# Interface mutations in a minibinder against Fretibacterium peptidase M15

The target was peptidase M15 from Fretibacterium, possibly a single domain of the protein. Its site comprised a tyrosine-bearing strand and nearby loops and helices with several basic residues.

Target sequence: MGDLTEHFSRHELACRCGCGLFNARGRLLATLEAIRKAVGKSVHIESGCRCAEKNADIGGKPDSGHLTGEAADIWVEGLSNRDLGVVIKDLHRRKLLPYLRYCYLIRGRTTTRVHVGVDEKPRRGVFGF

Starting 71-residue binder: QRPLDRADALRLARRARALVGSSETLEDYVYLFRHGDSDDIDSIALNFVEFVAEENGAEAEIRALYDEHAQ

In silico complex, binder last:
């Protein structure tokens, strides 16, 4: 039941500060949908789009993909973050994620998530797995 | 204790490479320290310790290198 794509709704990707920013790129959404299809389970978005204020607040880079709708921090219930990263790396090696640039663990204060970042052109991919 | 910055993380990676050798994962972390899309370098360095140490059975040794740079 997604109002944006088959499995994702706008609110899942909008800035968590509550400002309403939503600039997720189609290549990010396509990447998330491909991951969702491969794992066969809900992909939860801890952090997607971030406005400049929210990004600065959490210490994000000025050129963060979250600012440009090109990144999401995700997890999958019942799947470890290591296993999720391995699945994503395998999908990329099989050329099923052509726009994926980054996939690595991001550690928050209380939670760890898998960071996925996309680029406008196909990339070799950089993996912390 | 202070978080590792980019220079600290690159030095950590260099010393780890000398200890356990290069790998695709280690070199991807070097790229992430140099060019990655996160300023939380210390968090990424902790991931480096975890994944590179596990890959090589060298947790204590690589953790010690991290601890040295974080002091």

All structures and outcomes described here were predicted by a model, and none was measured. Each mutant was made from the running best and compared with it. Residues belong to the binder unless marked as the target's.

## The two contact helices

The first mutant, Glu24 to Ile with Tyr31 to Leu, came out far behind in the prediction. In helix 2, Glu24 had formed a salt bridge with target Arg93, while Tyr31 lay against target Val126. The mutant could not be placed reliably, leaving the cause unresolved.

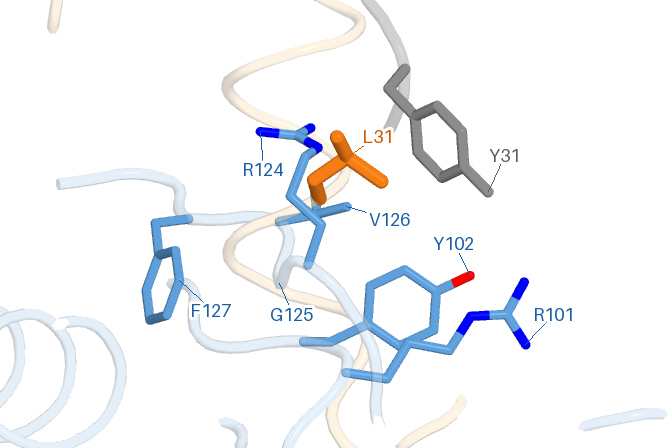
Tyr31 to Leu, overlaid on the earlier pose near target Tyr102 and Val126, with the old side chain gray, the new one orange and target residues blue. Each close-up shows one of several predicted models, with close polar atoms joined by dashes; a bond that most other predictions lack is treated as absent in the text.

Glu24 to Leu with Phe51 to Ile was far inferior by the score. Phe51, in helix 3, had rested against target Arg82, Leu105 and Phe129. No dependable pose emerged; losing either the acid or the broad aromatic surface could have been responsible.

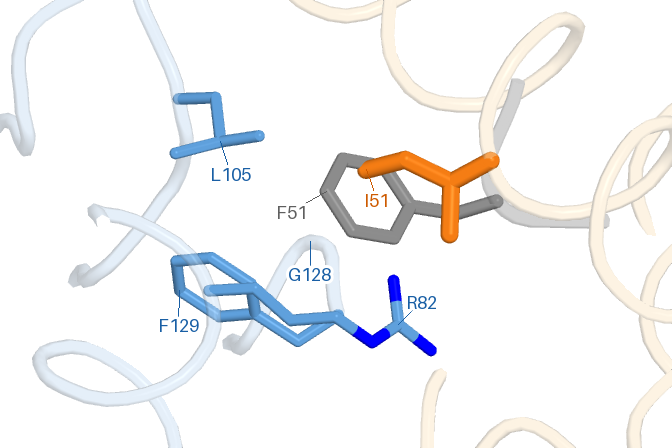
Phe51 to Ile beside target Arg82, Leu105 and Phe129.

Tyr29 to His with Ser38 to Asp came out ahead in the prediction and became the running best. His29 still touched target Gly128, without tyrosine's hydrogen bond. Residue 38 left target Tyr104 for a backbone-to-backbone hydrogen bond with target Gly59. Neighbouring Asp37 gained a salt bridge to target Arg50 and a hydrogen bond to target Ser64, perhaps outweighing the bonds lost at Thr25, His35 and Gly36.

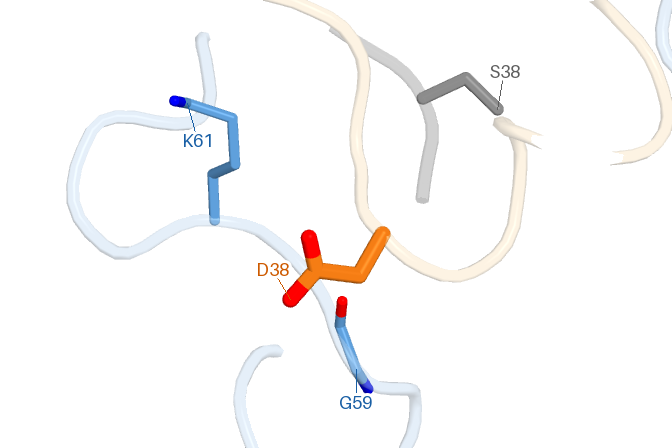
Ser38 to Asp near target Gly59 and Lys61, with the old binder overlaid on the new pose.

## Helix 2 and the connecting loop

Together, Leu32 to Ile, His35 to Asp and Gly36 to Ile were predicted to be severely damaging. Residue 32 kept target Tyr104 and Val126 but lost target Tyr102. Residues 35 and 36, previously marginal, gained contacts with target Lys61, Tyr102 and Tyr104. However, Asp37 lost its links to target Arg50 and Ser64, suggesting that the loop fitted less well.

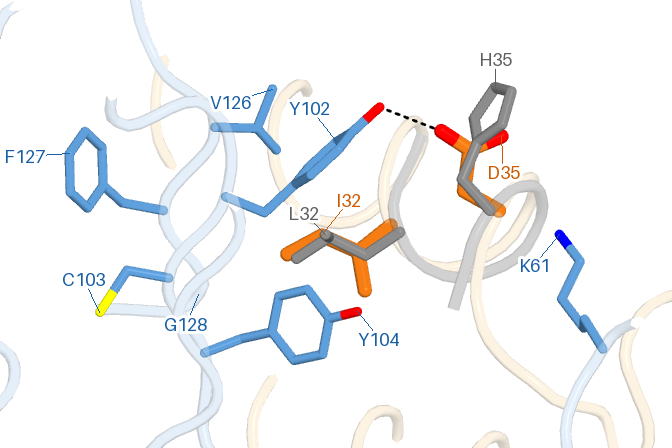
Leu32 to Ile and His35 to Asp near target Lys61, Tyr102, Tyr104 and Val126.

Asp28 to Glu with Leu32 to Ile fell far behind in the prediction, with no trustworthy pose. Asp28 had paired with target Arg124 and hydrogen-bonded to the backbone of target Phe127. Both mutations preserved chemical character, so side-chain length or branching probably mattered.

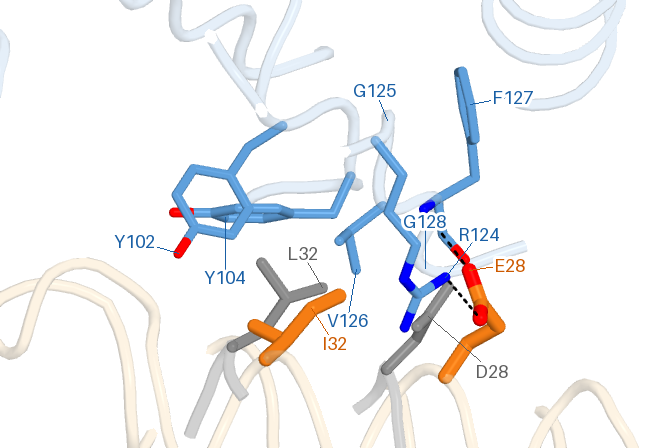
Asp28 to Glu and Leu32 to Ile near target Tyr104, Arg124 and Phe127.

The mutant carrying Gly36 to Tyr and Leu46 to Pro was greatly inferior by the score. Gly36 had grazed target Lys61 and Tyr104, and Leu46 had leaned on target Arg107. The binder shifted, and neither replacement held a stable contact. Proline lacks a backbone amide hydrogen and may have disrupted helix 3.

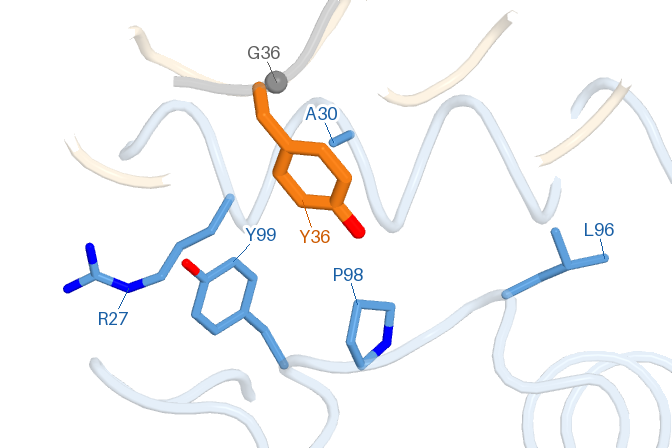
Gly36 to Tyr with target Arg27, Leu96 and Tyr99, the old binder overlaid on the new pose.

Tyr31 to Phe with Ala53 to Gly was predicted to be advantageous, and both were carried forward. The ring at 31 added target Arg101 and Tyr102 to its contact with target Val126, possibly settling better without the hydroxyl. Residue 53 made no lasting contact in either form, although an indirect contribution remained possible.

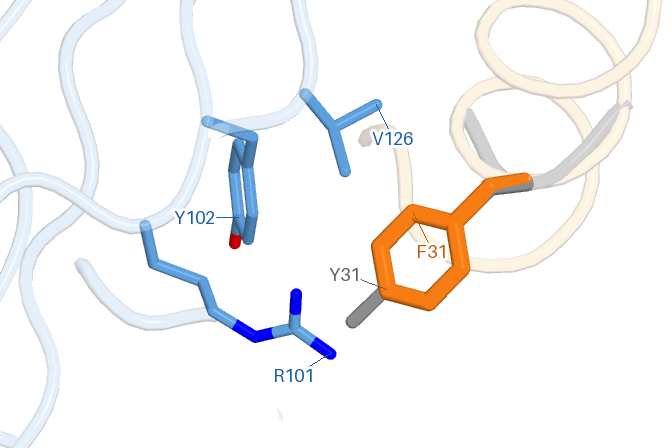
Tyr31 to Phe beside target Arg101, Tyr102 and Val126.

With Phe31 to Trp and Asp37 to Gln, the design came out behind in the prediction. The larger ring reached no new partners, and Leu32 lost target Tyr102. Neutral Gln37 kept the hydrogen bond to target Ser64 but not the salt bridge to target Arg50, a plausible cost.

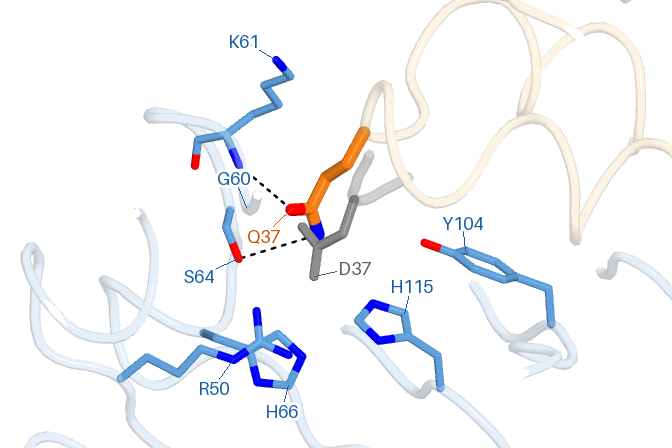
Asp37 to Gln among target Arg50, Lys61 and Ser64.

## The hydrophobic face and its polar border

Asp40 to Gln with Phe51 to Trp was predicted to be highly damaging. Asp40 had hydrogen-bonded to target Tyr104 and touched target Ile106. Either larger side chain might have crowded helix 3 against the target, but the pose was too uncertain to tell.

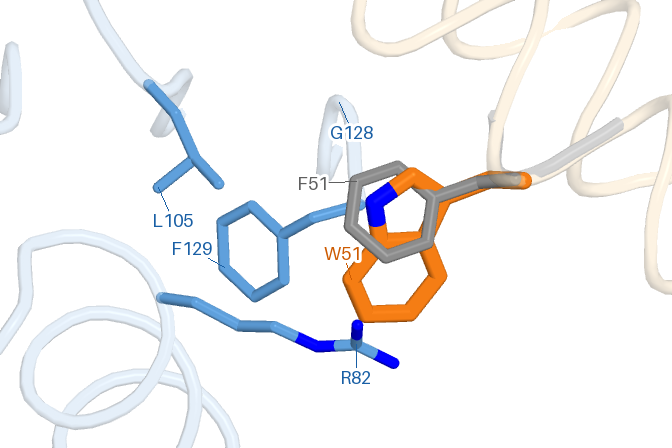
Phe51 to Trp, overlaid on the earlier pose near target Arg82, Leu105 and Phe129.

The combination of Phe31 to Leu, Ala60 to Asp and His69 to Leu was superior by the score and became the running best. Leu31 retained only target Val126, but His35 now lay against target Tyr102, and Asp37 hydrogen-bonded to the backbone of target Lys61. The smaller side chain may have let these neighbours settle. Residues 60 and 69, in helix 4, had no persistent contacts before or after, and their share was unknown.

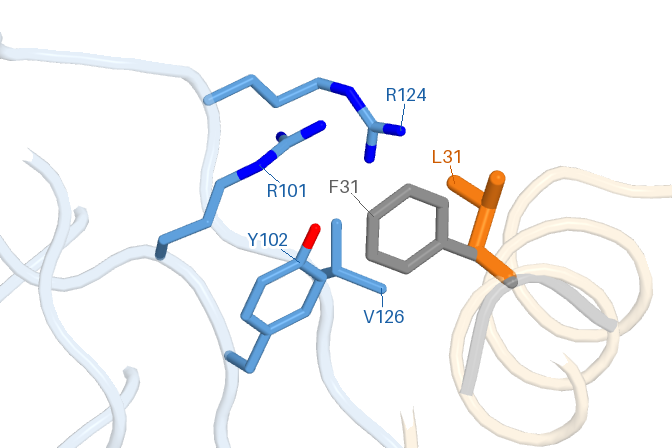
Phe31 to Leu near target Arg101, Tyr102 and Val126.

Glu24 to Lys, Asp37 to Glu and Asp40 to Leu put the design far behind in the prediction, without a reliable pose. In the running best, these acids engaged target Arg124, Arg50 and Tyr104, respectively. Charge reversal beside an arginine and loss of the hydrogen-bonding group at 40 were both plausible causes.

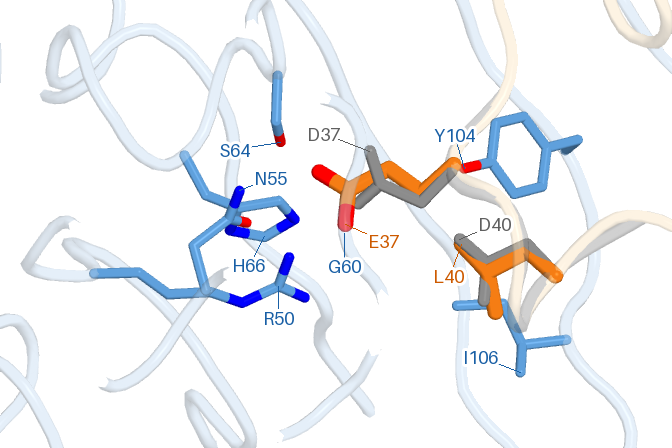
Asp37 to Glu and Asp40 to Leu, overlaid on the earlier pose near target Arg50, Ser64 and Tyr104.

Leu32 to Gln with Arg34 to Val proved far inferior by the score and left the pose undefined. Leu32 had nestled among target Tyr102, Tyr104 and Val126, a patch probably ill-suited to a polar amide. Arg34 had hydrogen-bonded through its backbone to target Lys61, and valine may have unsettled that helix end.

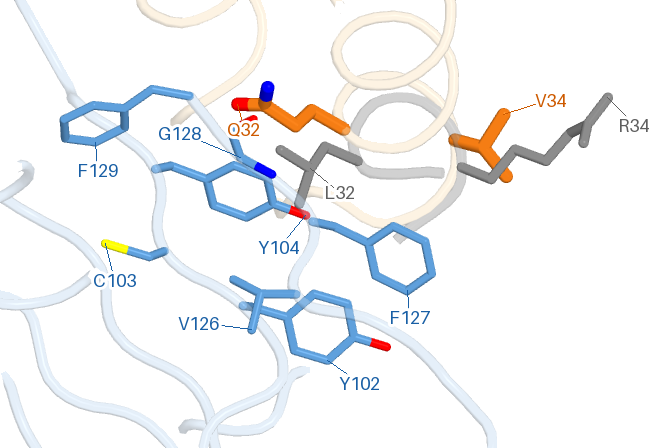
Leu32 to Gln and Arg34 to Val with target Tyr102, Tyr104 and Val126.

Asp40 to Asn, Ser43 to Arg and Phe51 to Leu were jointly predicted to be damaging. Residue 40 exchanged its hydrogen bond to target Tyr104 for one to the backbone of target Arg107. Arg43 lost serine's bond to that backbone and brought a like charge near the same arginine. Leu51 kept only target Phe129. Any of these changes could have contributed.

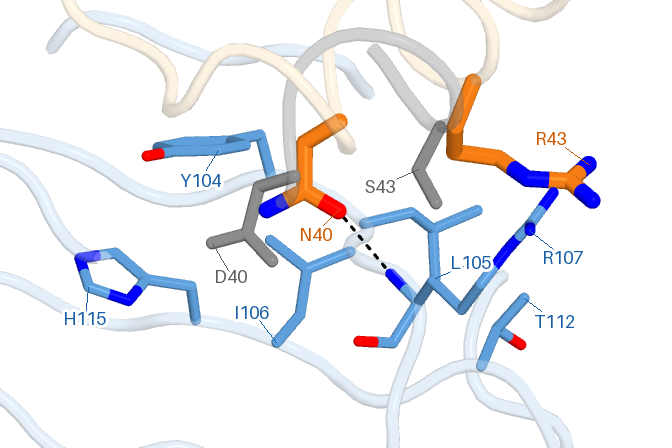
Ser43 to Arg and Asp40 to Asn near target Tyr104, Ile106 and Arg107.

## Around target Lys61

Gly36 to Ala, Asp37 to Glu and Glu68 to Ala were predicted to be tolerated, leaving the running best unchanged. Glu37 preserved the bonds to target Arg50, Lys61 and Ser64, suggesting that either acid could serve. Ala36 met target Tyr104, while residue 68 remained outside the interface.

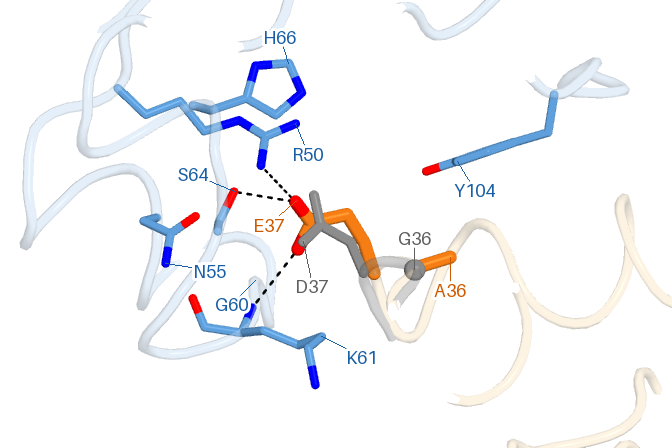
Asp37 to Glu and Gly36 to Ala near target Arg50, Ser64 and Tyr104.

Arg6 to Glu with Arg34 to Gln came out about level in the prediction and was not retained. In helix 1, Glu6 turned a like-charge encounter with target Lys61 into a salt bridge, and residue 34 kept its backbone bond to that lysine. The contacts did not explain the lack of gain.

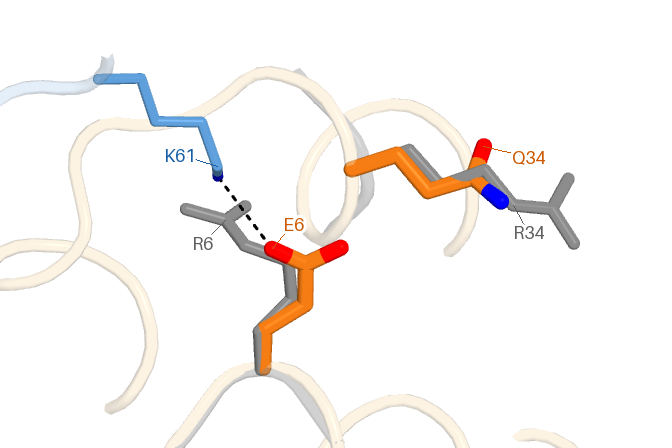
Arg6 to Glu and Arg34 to Gln beside target Lys61.

## Around the target's tyrosines

Ala18 to Glu with Leu31 to Tyr was far inferior by the score. Residue 18 had no stable target partner in either form. Tyr31 kept target Val126 and hydrogen-bonded to target Arg101, but His35 lost target Tyr102, and Arg34 and Asp37 lost their bonds to target Lys61. Tyrosine may have displaced this segment.

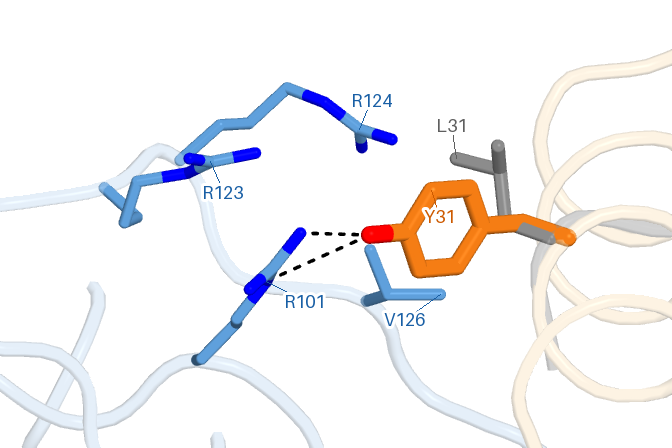
Leu31 to Tyr near target Arg101, Arg124 and Val126.

For His35 to Ala with Asp40 to Ile, the predicted damage was large. Ala35 still touched target Tyr102, and Ile40 still met target Tyr104 and Ile106. The hydrogen bond from residue 40 to target Tyr104 disappeared, a likely cost, although the smaller side chain at 35 could also have mattered.

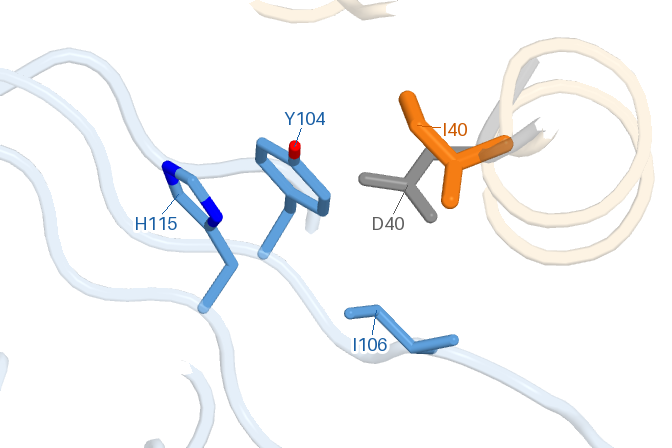
Asp40 to Ile beside target Tyr104, Ile106 and His115.

His29 to Tyr with Leu31 to Glu came out behind in the prediction. Tyr29 hydrogen-bonded to the backbone of target Gly128, as His29 by then did. Glu31 gained a hydrogen bond to target Tyr102, but Leu32 lost that ring and Asp37 lost target Ser64, apparently a poor exchange.

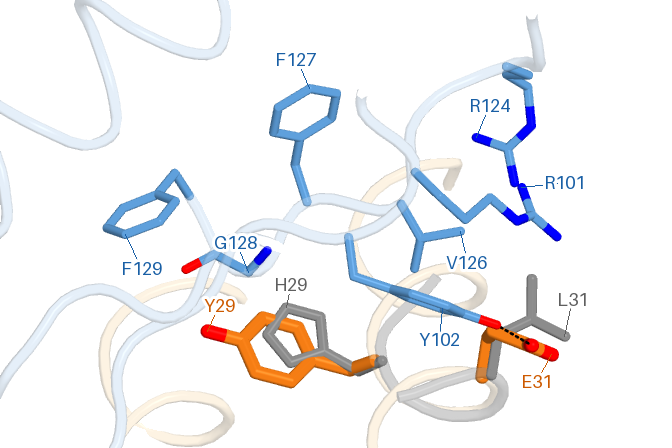
Leu31 to Glu and His29 to Tyr near target Tyr102, Val126 and Gly128.

Ile44 to Ala with Leu46 to Val was predicted to be strongly damaging. Val46 maintained contact with target Arg107, whereas Ala44 no longer reached target Tyr104. Arg34 and His35 also lost contacts, so reduced hydrophobic bulk may have loosened the wider interface.

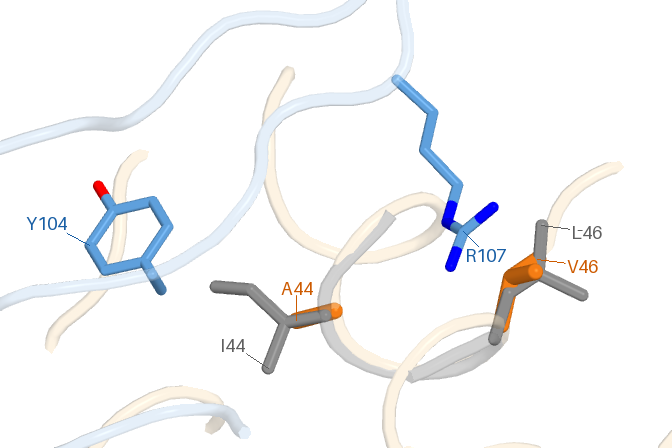
Ile44 to Ala and Leu46 to Val beside target Tyr104 and Arg107.

## The whole interface

The overall best design carried Tyr29 to His, Tyr31 to Leu, Ser38 to Asp, Ala53 to Gly, Ala60 to Asp and His69 to Leu. It came out far ahead of the start, with a confidently predicted interface.

Final binder: QRPLDRADALRLARRARALVGSSETLEDHVLLFRHGDDDDIDSIALNFVEFVGEENGAEDEIRALYDELAQ

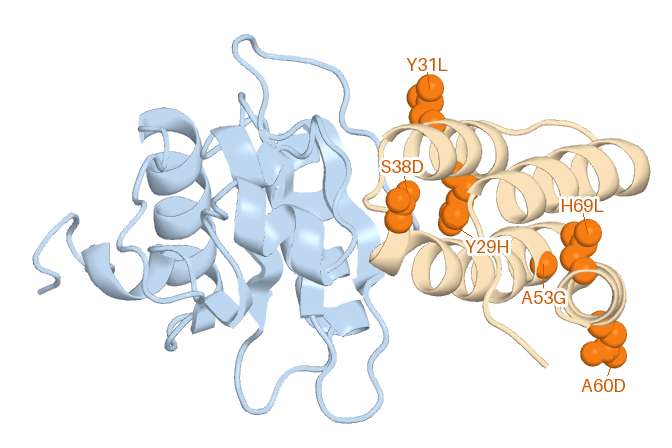
The final complex, with the target pale blue, the binder pale orange and side chains differing from the start as orange spheres.

Because every mutant combined mutations, preferences at single positions remained inferences. The predictions favored a hydrophobic centre, with Leu31, Leu32 and Ile44 covering target Tyr102, Tyr104 and Val126, and Phe51 against target Arg82, Leu105 and Phe129. Around it they favored acids: Glu24 and Asp28 facing target Arg124, Asp or Glu at 37 facing target Arg50, and Asp40 bonding to target Tyr104. His29 and the small, polar Ser43 supplied hydrogen bonds to the target's backbone.

The predictions disfavored mutants that removed those acids, replaced Leu32 or Phe51, shortened Ile44, put Tyr, Trp or Glu at 31, introduced proline into helix 3, or placed a positive charge beside target Arg107. Overall, they favored keeping the hydrophobic centre and the acidic loop engaged together over adding an isolated contact.